# Substitutions in a helical minibinder against a bacterial metallopeptidase family protein

Proline rings, tyrosines and aliphatic side chains lie close to charged groups at this site on a bacterial metallopeptidase family protein, spread over both helices and loops. The chemical problem is to cover the nonpolar surface without stripping water from polar groups that then find no partner. The binder is a helical protein of 84 residues. All structures and binding effects here are inferred by computation rather than observed.

Target sequence: MAYRPRHDPISPEAFAQLVQQAIADLPPPYAKLMESIAVVVEEEPPAEVLRDLEMDSEDDLLGLYQGHSLADESFFRPGGEPPPQISIYRGPILRLCETPEEVIQEVYDTVVHELGHHVGLGDEEMPY

Starting binder sequence: MITREELREIFERLFRIFEISREALRTGNLDSEEVSEDSLREYSDFLDDVEREVENDPTVGEDNADLAKIIIQHIRELIAAIQQ

Co-folded model of the target and the binder:
């Protein structure tokens, strides 16, 4: 195996800062949605989540939206209900990305993708 | 009065138009039917209808009205950029 120089690993604290930067870079309609969505950084997707989604590899799940769709949650609900949540998985993302810039872009893409599901768009309906 | 289902369909369409417009500018693919003059006119008419409806129907709620106004504003900016 060829030697690959180690760069300083992106710490959990540094990763959280990159996540916040990616969220700050969202287009304003998505940034507005994020005001009502909790963001949680986790190291790895739980085995139960992977099993429930029938995924073979934890590297395949970079983030997960948990909650009702926008339409279901916003029409007739007063405040006070716990917010929906997007989990961002640090391990899978860092195994895919090598630079802070790549992490920011990957988190951005992951969040936009999960927000698309939140507003009822399917994978085929989201332009790349 | 807008039903729960109608409001959901409105937001799905708003976000779809937003993504279509944003992607067209990002890629420079401005020749597609999805951003033709006829399509952009249809989007603009839809945005006008939605803006009026959320202003006139208090059951929509402040958070939903605010979101609609934000996305409508940004779609209009994208359409203007496509038409330049």
């Amino acid at each position: 195996m060829a030697y690959r120089p180690r760069h300083d690993p992106i710490s959990p604290e540094a990763f959280a800062q990159l996540v916040q930067q990616a969220i700050a870079d969202l287009p304003p309609p998505y940034a507005k949605l994020m005001e009502s969505i909790a963001v949680v950084v986790e190291e790895e997707p739980p085995a139960e989540v992977l099993r429930d989604l029938e995924m073979d590899s934890e590297d395949d799940l970079l983030g997960l939206y948990q909650g009702h769709s926008l339409a279901d949650e916003s029409f007739f609900r007063p405040g006070g209900e716990p917010p929906p949540q997007i989990s961002i998985y640090r391990g899978p993302i860092l195994r895919l990305c090598e630079t802070p810039e790549e992490v920011i872009q990957e988190v951005y893409d992951t969040v936009v993708h999960e927000l698309g599901h939140h507003v009822g768009l399917g994978d085929e309906e989201m332009p790349y | 009065m807008i039903t729960r289902e109608e409001l959901r369909e409105i937001f799905e369409r708003l976000f779809r138009i937003f993504e279509i417009s944003r992607e067209a500018l990002r890629t420079g693919n401005l020749d597609s039917e999805e951003v033709s003059e006829d399509s952009l006119r249809e989007y603009s008419d839809f945005l006008d209808d939605v803006e009026r409806e959320v202003e006139n129907d208090p059951t929509v709620g402040e958070d939903n009205a605010d979101l609609a106004k934000i996305i409508i504003q940004h779609i209009r900016e994208l359409i203007a950029a496509i038409q330049q």

The binder meets the target through helices 1 and 3. Each round makes a substitution in the parent, meaning the best design so far, and ranks the variant against it.

## Round 1: N64H

Binder N64, in helix 3, only grazes target F75. With histidine there, predicted affinity drops sharply. The variant cannot be placed reliably on the target, and so slight an original contact does not explain the loss.

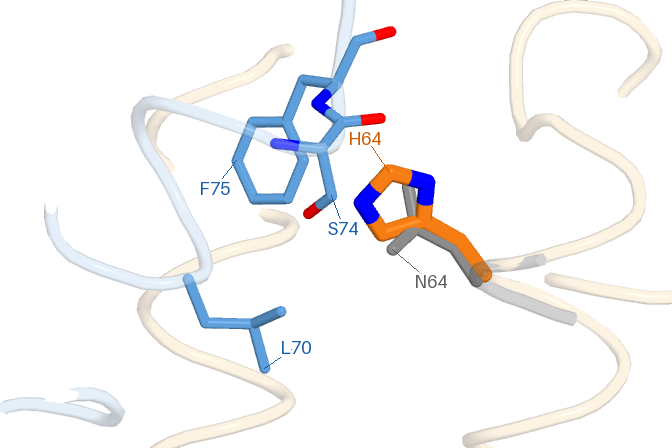
N64H overlaid on the parent's pose, with the old side chain gray, the new one orange, and target L70, S74 and F75 blue. These views use one predicted model apiece and draw its polar contacts as dashes; only those that persist from model to model count as bonds in the text.

## Round 2: R4M

Binder R4, in helix 1, forms a salt bridge with target D72. Judged against the parent, the R4M variant's modelled hold is far looser. No dependable binding arrangement emerges. Methionine is long but uncharged, so losing the ion pair is a likely cause.

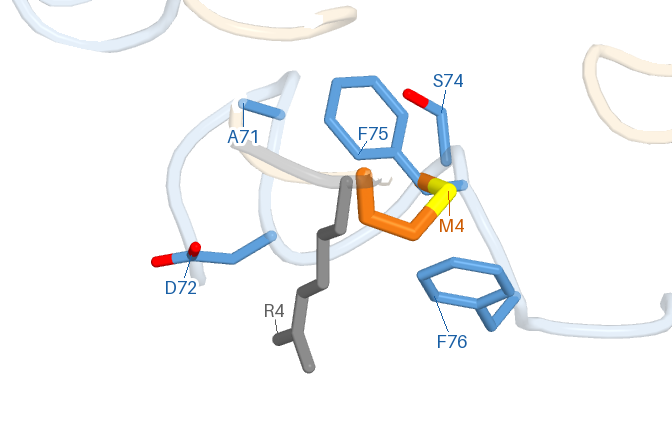
R4M overlaid on the parent's pose, near target A71, D72 and F75.

## Round 3: E19D

Binder E19, in helix 1, hydrogen-bonds to target Y30 and rests against both that ring and target P127. Set against the parent, E19D is computed to bind far less well. Its placement is uncertain. Aspartate keeps the charge but is one methylene shorter, which suggests that reaching the tyrosine matters.

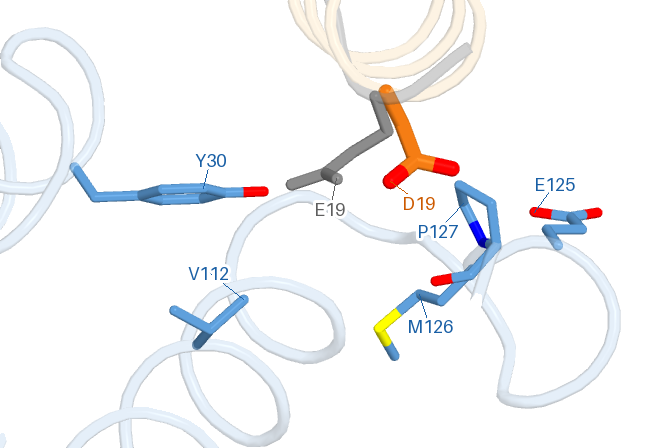
E19D overlaid on the parent's pose, near target Y30 and P127.

## Round 4: E23Y

Binder E23, a helical turn further on, lies against target P127 and Y128. The predicted effect of E23Y is to reduce binding greatly. Tyrosine might seem a natural partner for those rings, but no credible complex results, and the cause remains unclear.

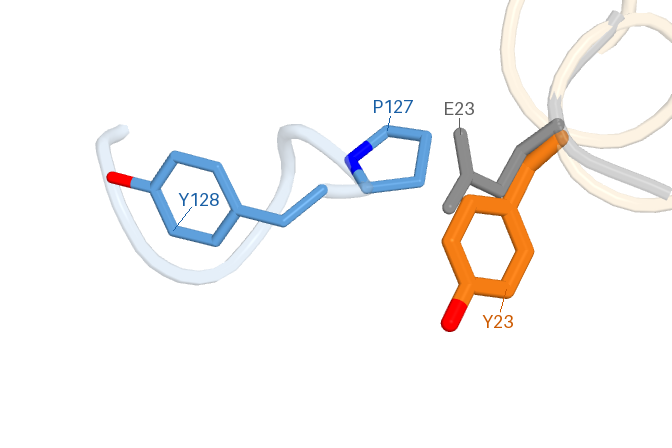
E23Y overlaid on the parent's pose, beside target P127 and Y128.

## Round 5: E12R

Binder E12, in helix 1, touches G120 in a target loop. The E12R variant is predicted to engage the target much more strongly than the parent does. Arginine keeps the glycine contact and adds a salt bridge to target E125. Replacing a negative charge with a long, positive side chain near that carboxylate probably accounts for the gain. E12R is carried forward.

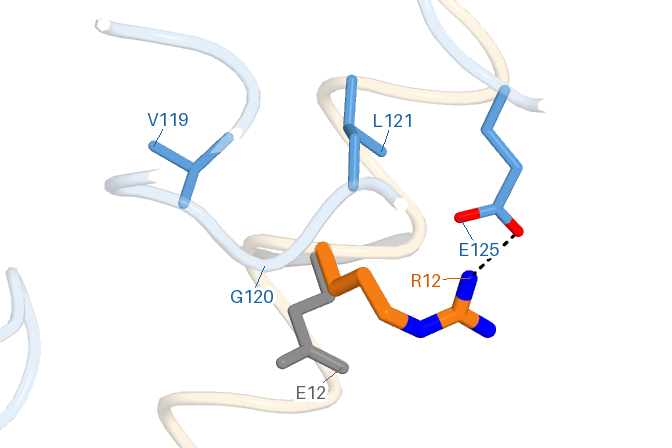
E12R with target V119, G120, L121 and E125.

## Round 6: I71W

Binder I71, in helix 3, sits against target P29. The I71W variant's predicted affinity decreases relative to the new parent.

Tryptophan reaches target P29, Y30 and L33, and binder R12 picks up target L121. However, binder F15 trades target P29 and L33 for L115 and G116, while binder R16 loses its packing against target E125. The large ring may be competing for surface that its neighbour already covers well.

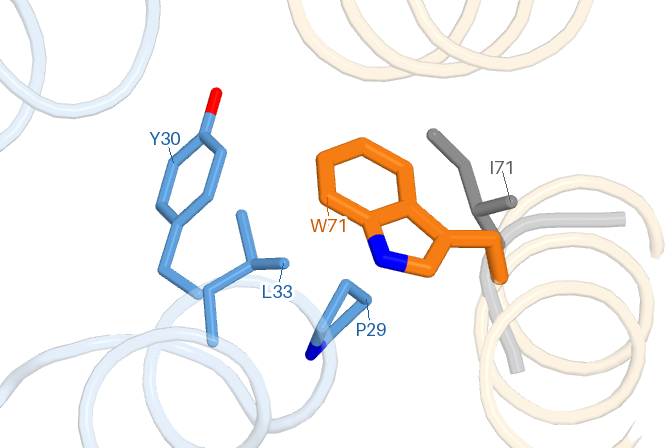
I71W with target P29, Y30 and L33.

## Round 7: F15W

Binder F15, in helix 1, nestles among target P29, Y30, L33 and V119. Compared with the parent, F15W has a much looser predicted hold. No trustworthy binding mode is found. Tryptophan is still aromatic, so its greater bulk or different shape may be what this hydrophobic patch cannot accommodate.

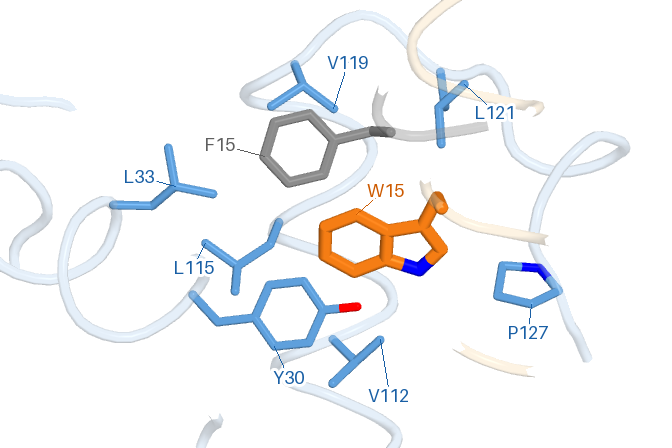
F15W with target Y30, L33, L115 and V119.

## Round 8: R22Y

In this parent, binder R22 in helix 1 only skims target P27, Y30, Y108 and V112. In the comparison, the computed binding of R22Y proves far inferior. Tyrosine settles against target P27, but over in helix 3, binder I70 loses target P28 and P29, and binder I71 loses target P29. The local gain appears to come at the cost of seating the other helix.

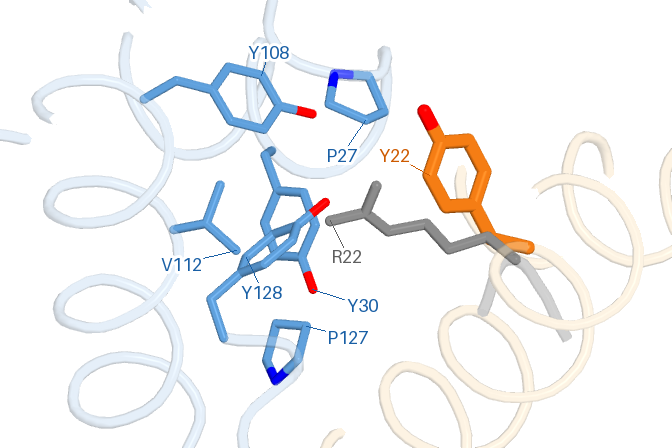
R22Y with target P27, Y30, Y108 and V112.

## Round 9: F15E

F15E puts a carboxylate where the binder's phenyl ring meets target P29, Y30, L33 and V119. Its expected effect is a large reduction in binding. The variant has no convincing placement, plausibly because burying a charge among nonpolar groups costs hydration and returns little.

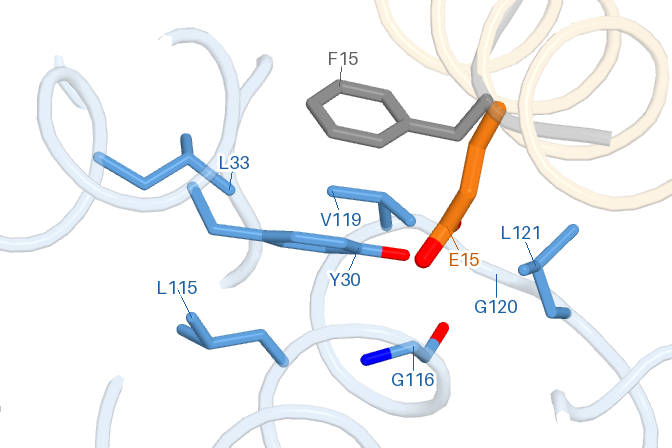
F15E overlaid on the parent's pose, near target Y30, L33 and V119.

## Round 10: I71E

I71E replaces the binder isoleucine that covers target P29. The variant is modelled as engaging the target far less strongly than the parent. Its bound geometry is unresolved. A proline ring offers no partner for a charge, so glutamate is probably a poor match.

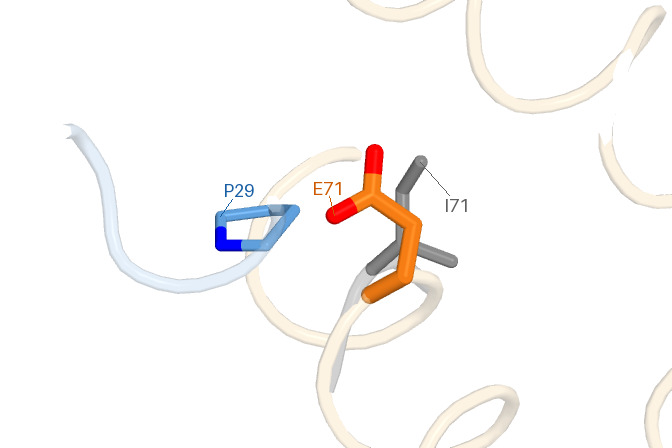
I71E overlaid on the parent's pose, beside target P29.

## Round 11: F15M

F15M offers target P29, Y30, L33 and V119 a flexible nonpolar chain in place of the binder's ring. Predicted affinity falls steeply. Methionine retains only target Y30, and packing is also lost between binder R16 and target E125, and between binder I70 and target P29. Hydrophobicity alone seems insufficient without a broad, rigid ring to span the patch.

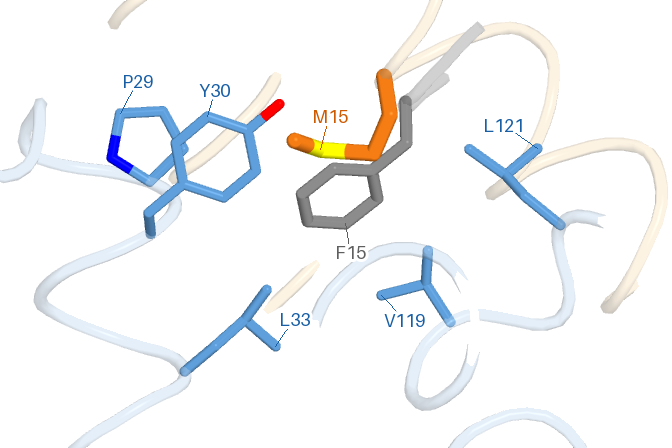
F15M with target P29, Y30, L33 and V119.

## Round 12: R8L

Binder R8, in helix 1, leans on target A71. Judged against the parent, the R8L variant's computed hold is looser. Leucine touches both target L70 and A71, so the contacts do not explain the decline. Arginine may contribute a longer-range attraction to nearby acidic groups.

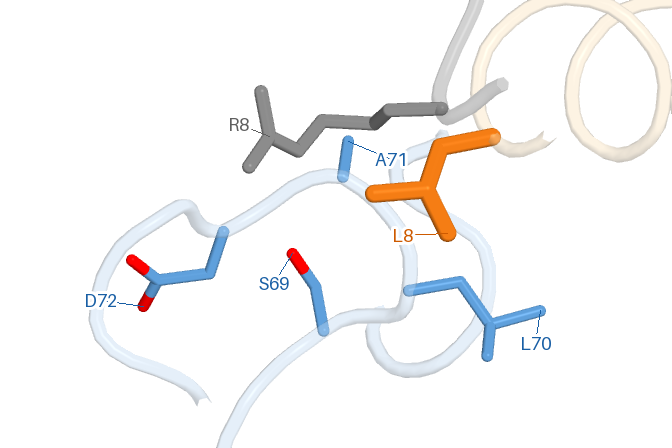
R8L with target S69, L70, A71 and D72.

## Round 13: R8W

R8W replaces the same binder arginine beside target A71 with a large aromatic group. Set against the parent, its predicted binding is much poorer. Tryptophan leaves that alanine and lies against target V119 and G120. Like leucine it removes the charge, and its redirected bulk may add a further penalty.

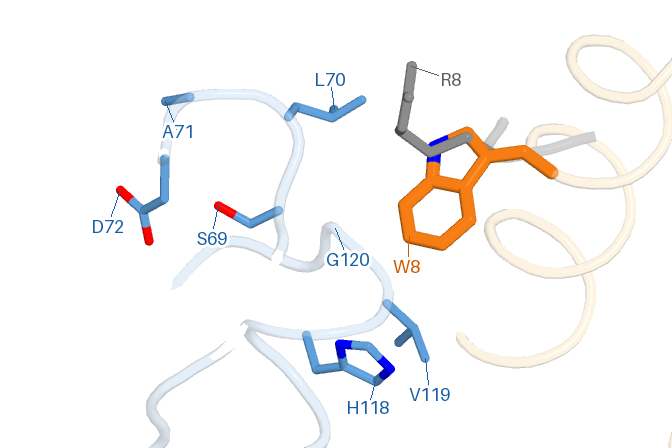
R8W with target L70, A71, V119 and G120.

## Round 14: F15R

F15R brings a positive charge to the binder position facing target P29, Y30, L33 and V119. The modelled effect is to weaken binding severely. No reliable complex is obtained. Taken with the glutamate result, this suggests that the patch disfavors charge of either sign.

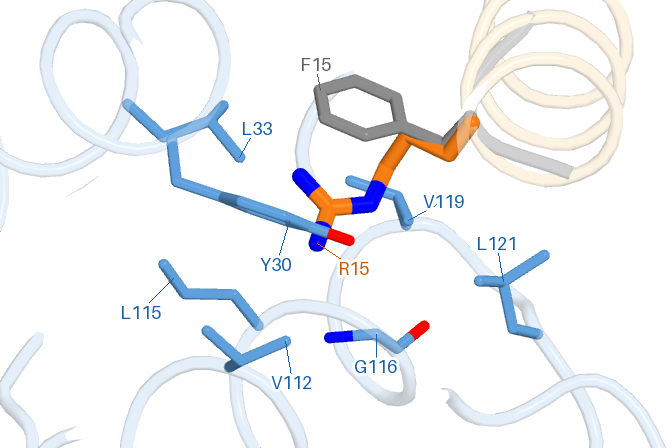
F15R overlaid on the parent's pose, near target Y30, L33 and V119.

## Round 15: N64H

In the parent carrying E12R, binder N64 just brushes target S74. The N64H variant is predicted to engage the target more strongly than this parent, and the substitution is carried forward.

Histidine hydrogen-bonds to the backbone of target L70 and to target E73, while fitting against target A71, E73 and F76. A ring that can both pack and hydrogen-bond plausibly suits this mixed surface. Binder D63 gains a salt bridge to target R77, although it also approaches the like charge of target E73, and binder R16 gains target L121. In exchange, binder E19 loses target P127, and binder I70 loses target P28 and P29.

The same substitution ranks far below its parent in round 1, and the two parents differ only by E12R. Perhaps that arginine steadies the complex enough for histidine to find its partners. A result in one background need not transfer to another.

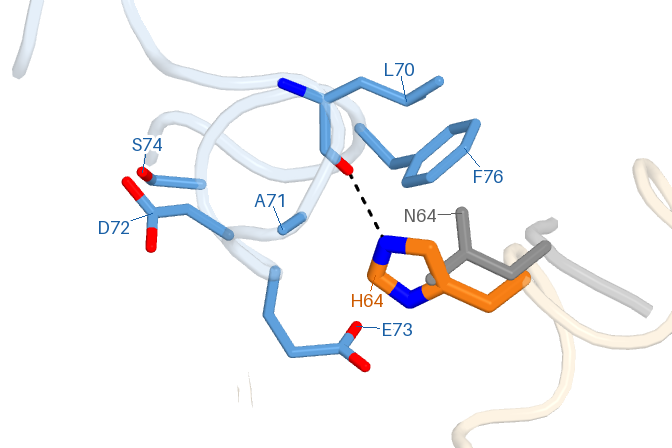
N64H with target L70, A71, E73, S74 and F76.

## Round 16: E23W

Binder E23 now rests against target P127. With E23W, predicted affinity is essentially maintained, and the parent stays unchanged. Tryptophan keeps the proline contact, while binder R16 loses packing against target L121 and E125. The larger ring seems to bring no net benefit. Since both side chain and parent differ from round 4, the contrast with E23Y cannot be assigned to either alone.

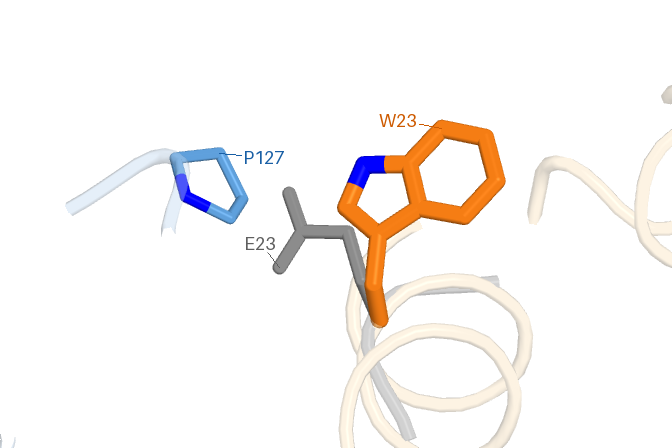
E23W beside target P127.

## Round 17: L67K

Binder L67, in helix 3, fits against target K32, L33 and L70. Relative to the parent, the L67K variant's expected hold is far looser.

Lysine keeps target K32 and L70 but loses L33. Binder F15 also loses target P29 and L33, and binder R16 its packing against target E125. New contacts from binder R4 to target F75, binder L7 to target A71, and binder R8 to the backbone of target G120 evidently do not compensate. A positive charge among leucines and beside target K32 probably disturbs the hydrophobic centre of the interface.

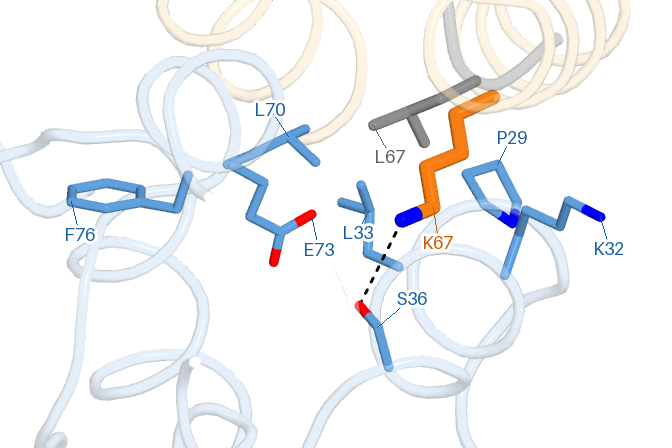
L67K with target P29, K32, L33 and L70.

## The resulting design: E12R+N64H

The best design in the series is E12R+N64H. Its predicted binding ranks far above that of the start, and its interface is modelled with confidence.

Final binder sequence: MITREELREIFRRLFRIFEISREALRTGNLDSEEVSEDSLREYSDFLDDVEREVENDPTVGEDHADLAKIIIQHIRELIAAIQQ

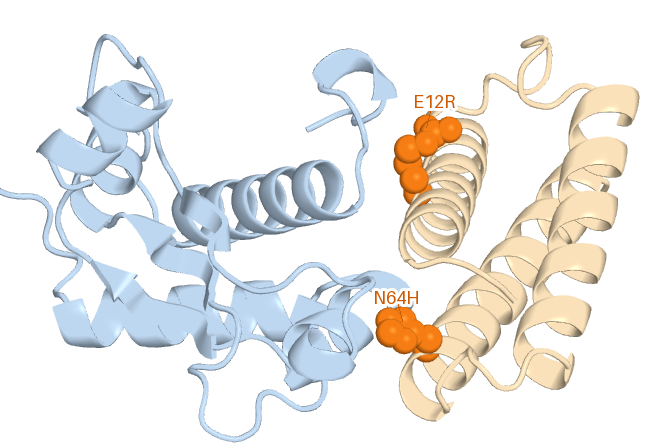
The whole final complex, with the target pale blue, the binder pale orange, and the E12R and N64H side chains as orange spheres.

## What this target wants from a binder

The predictions favor a closely fitted nonpolar centre. Binder F15 spans target P29, Y30, L33 and V119, and outranks every replacement tried. Beside it, leucine is favored at binder position 67 and isoleucine at 71. Binder F18 and H74 also cover the target's proline-rich stretch, although no substitution tests them.

Around that centre, the predictions favor polar side chains that reach specific partners: binder R12 and R16 for target E125, binder R4 for target D72, and binder E19 for target Y30. Arginine is also preferred at binder positions 8 and 22, the latter hydrogen-bonding to target Y108 and Y128 in the final model. Binder H64 is favored against the target's L70 backbone and E73 when binder R12 is present.

The predictions argue against charge at binder positions 15, 67 and 71, tryptophan at 15 or 71, methionine at 4 or 15, and a shorter acid at 19. Aromatic replacements at binder positions 8, 22 and 23 bring no predicted gain. Added contact at one position is best judged together with what it displaces elsewhere.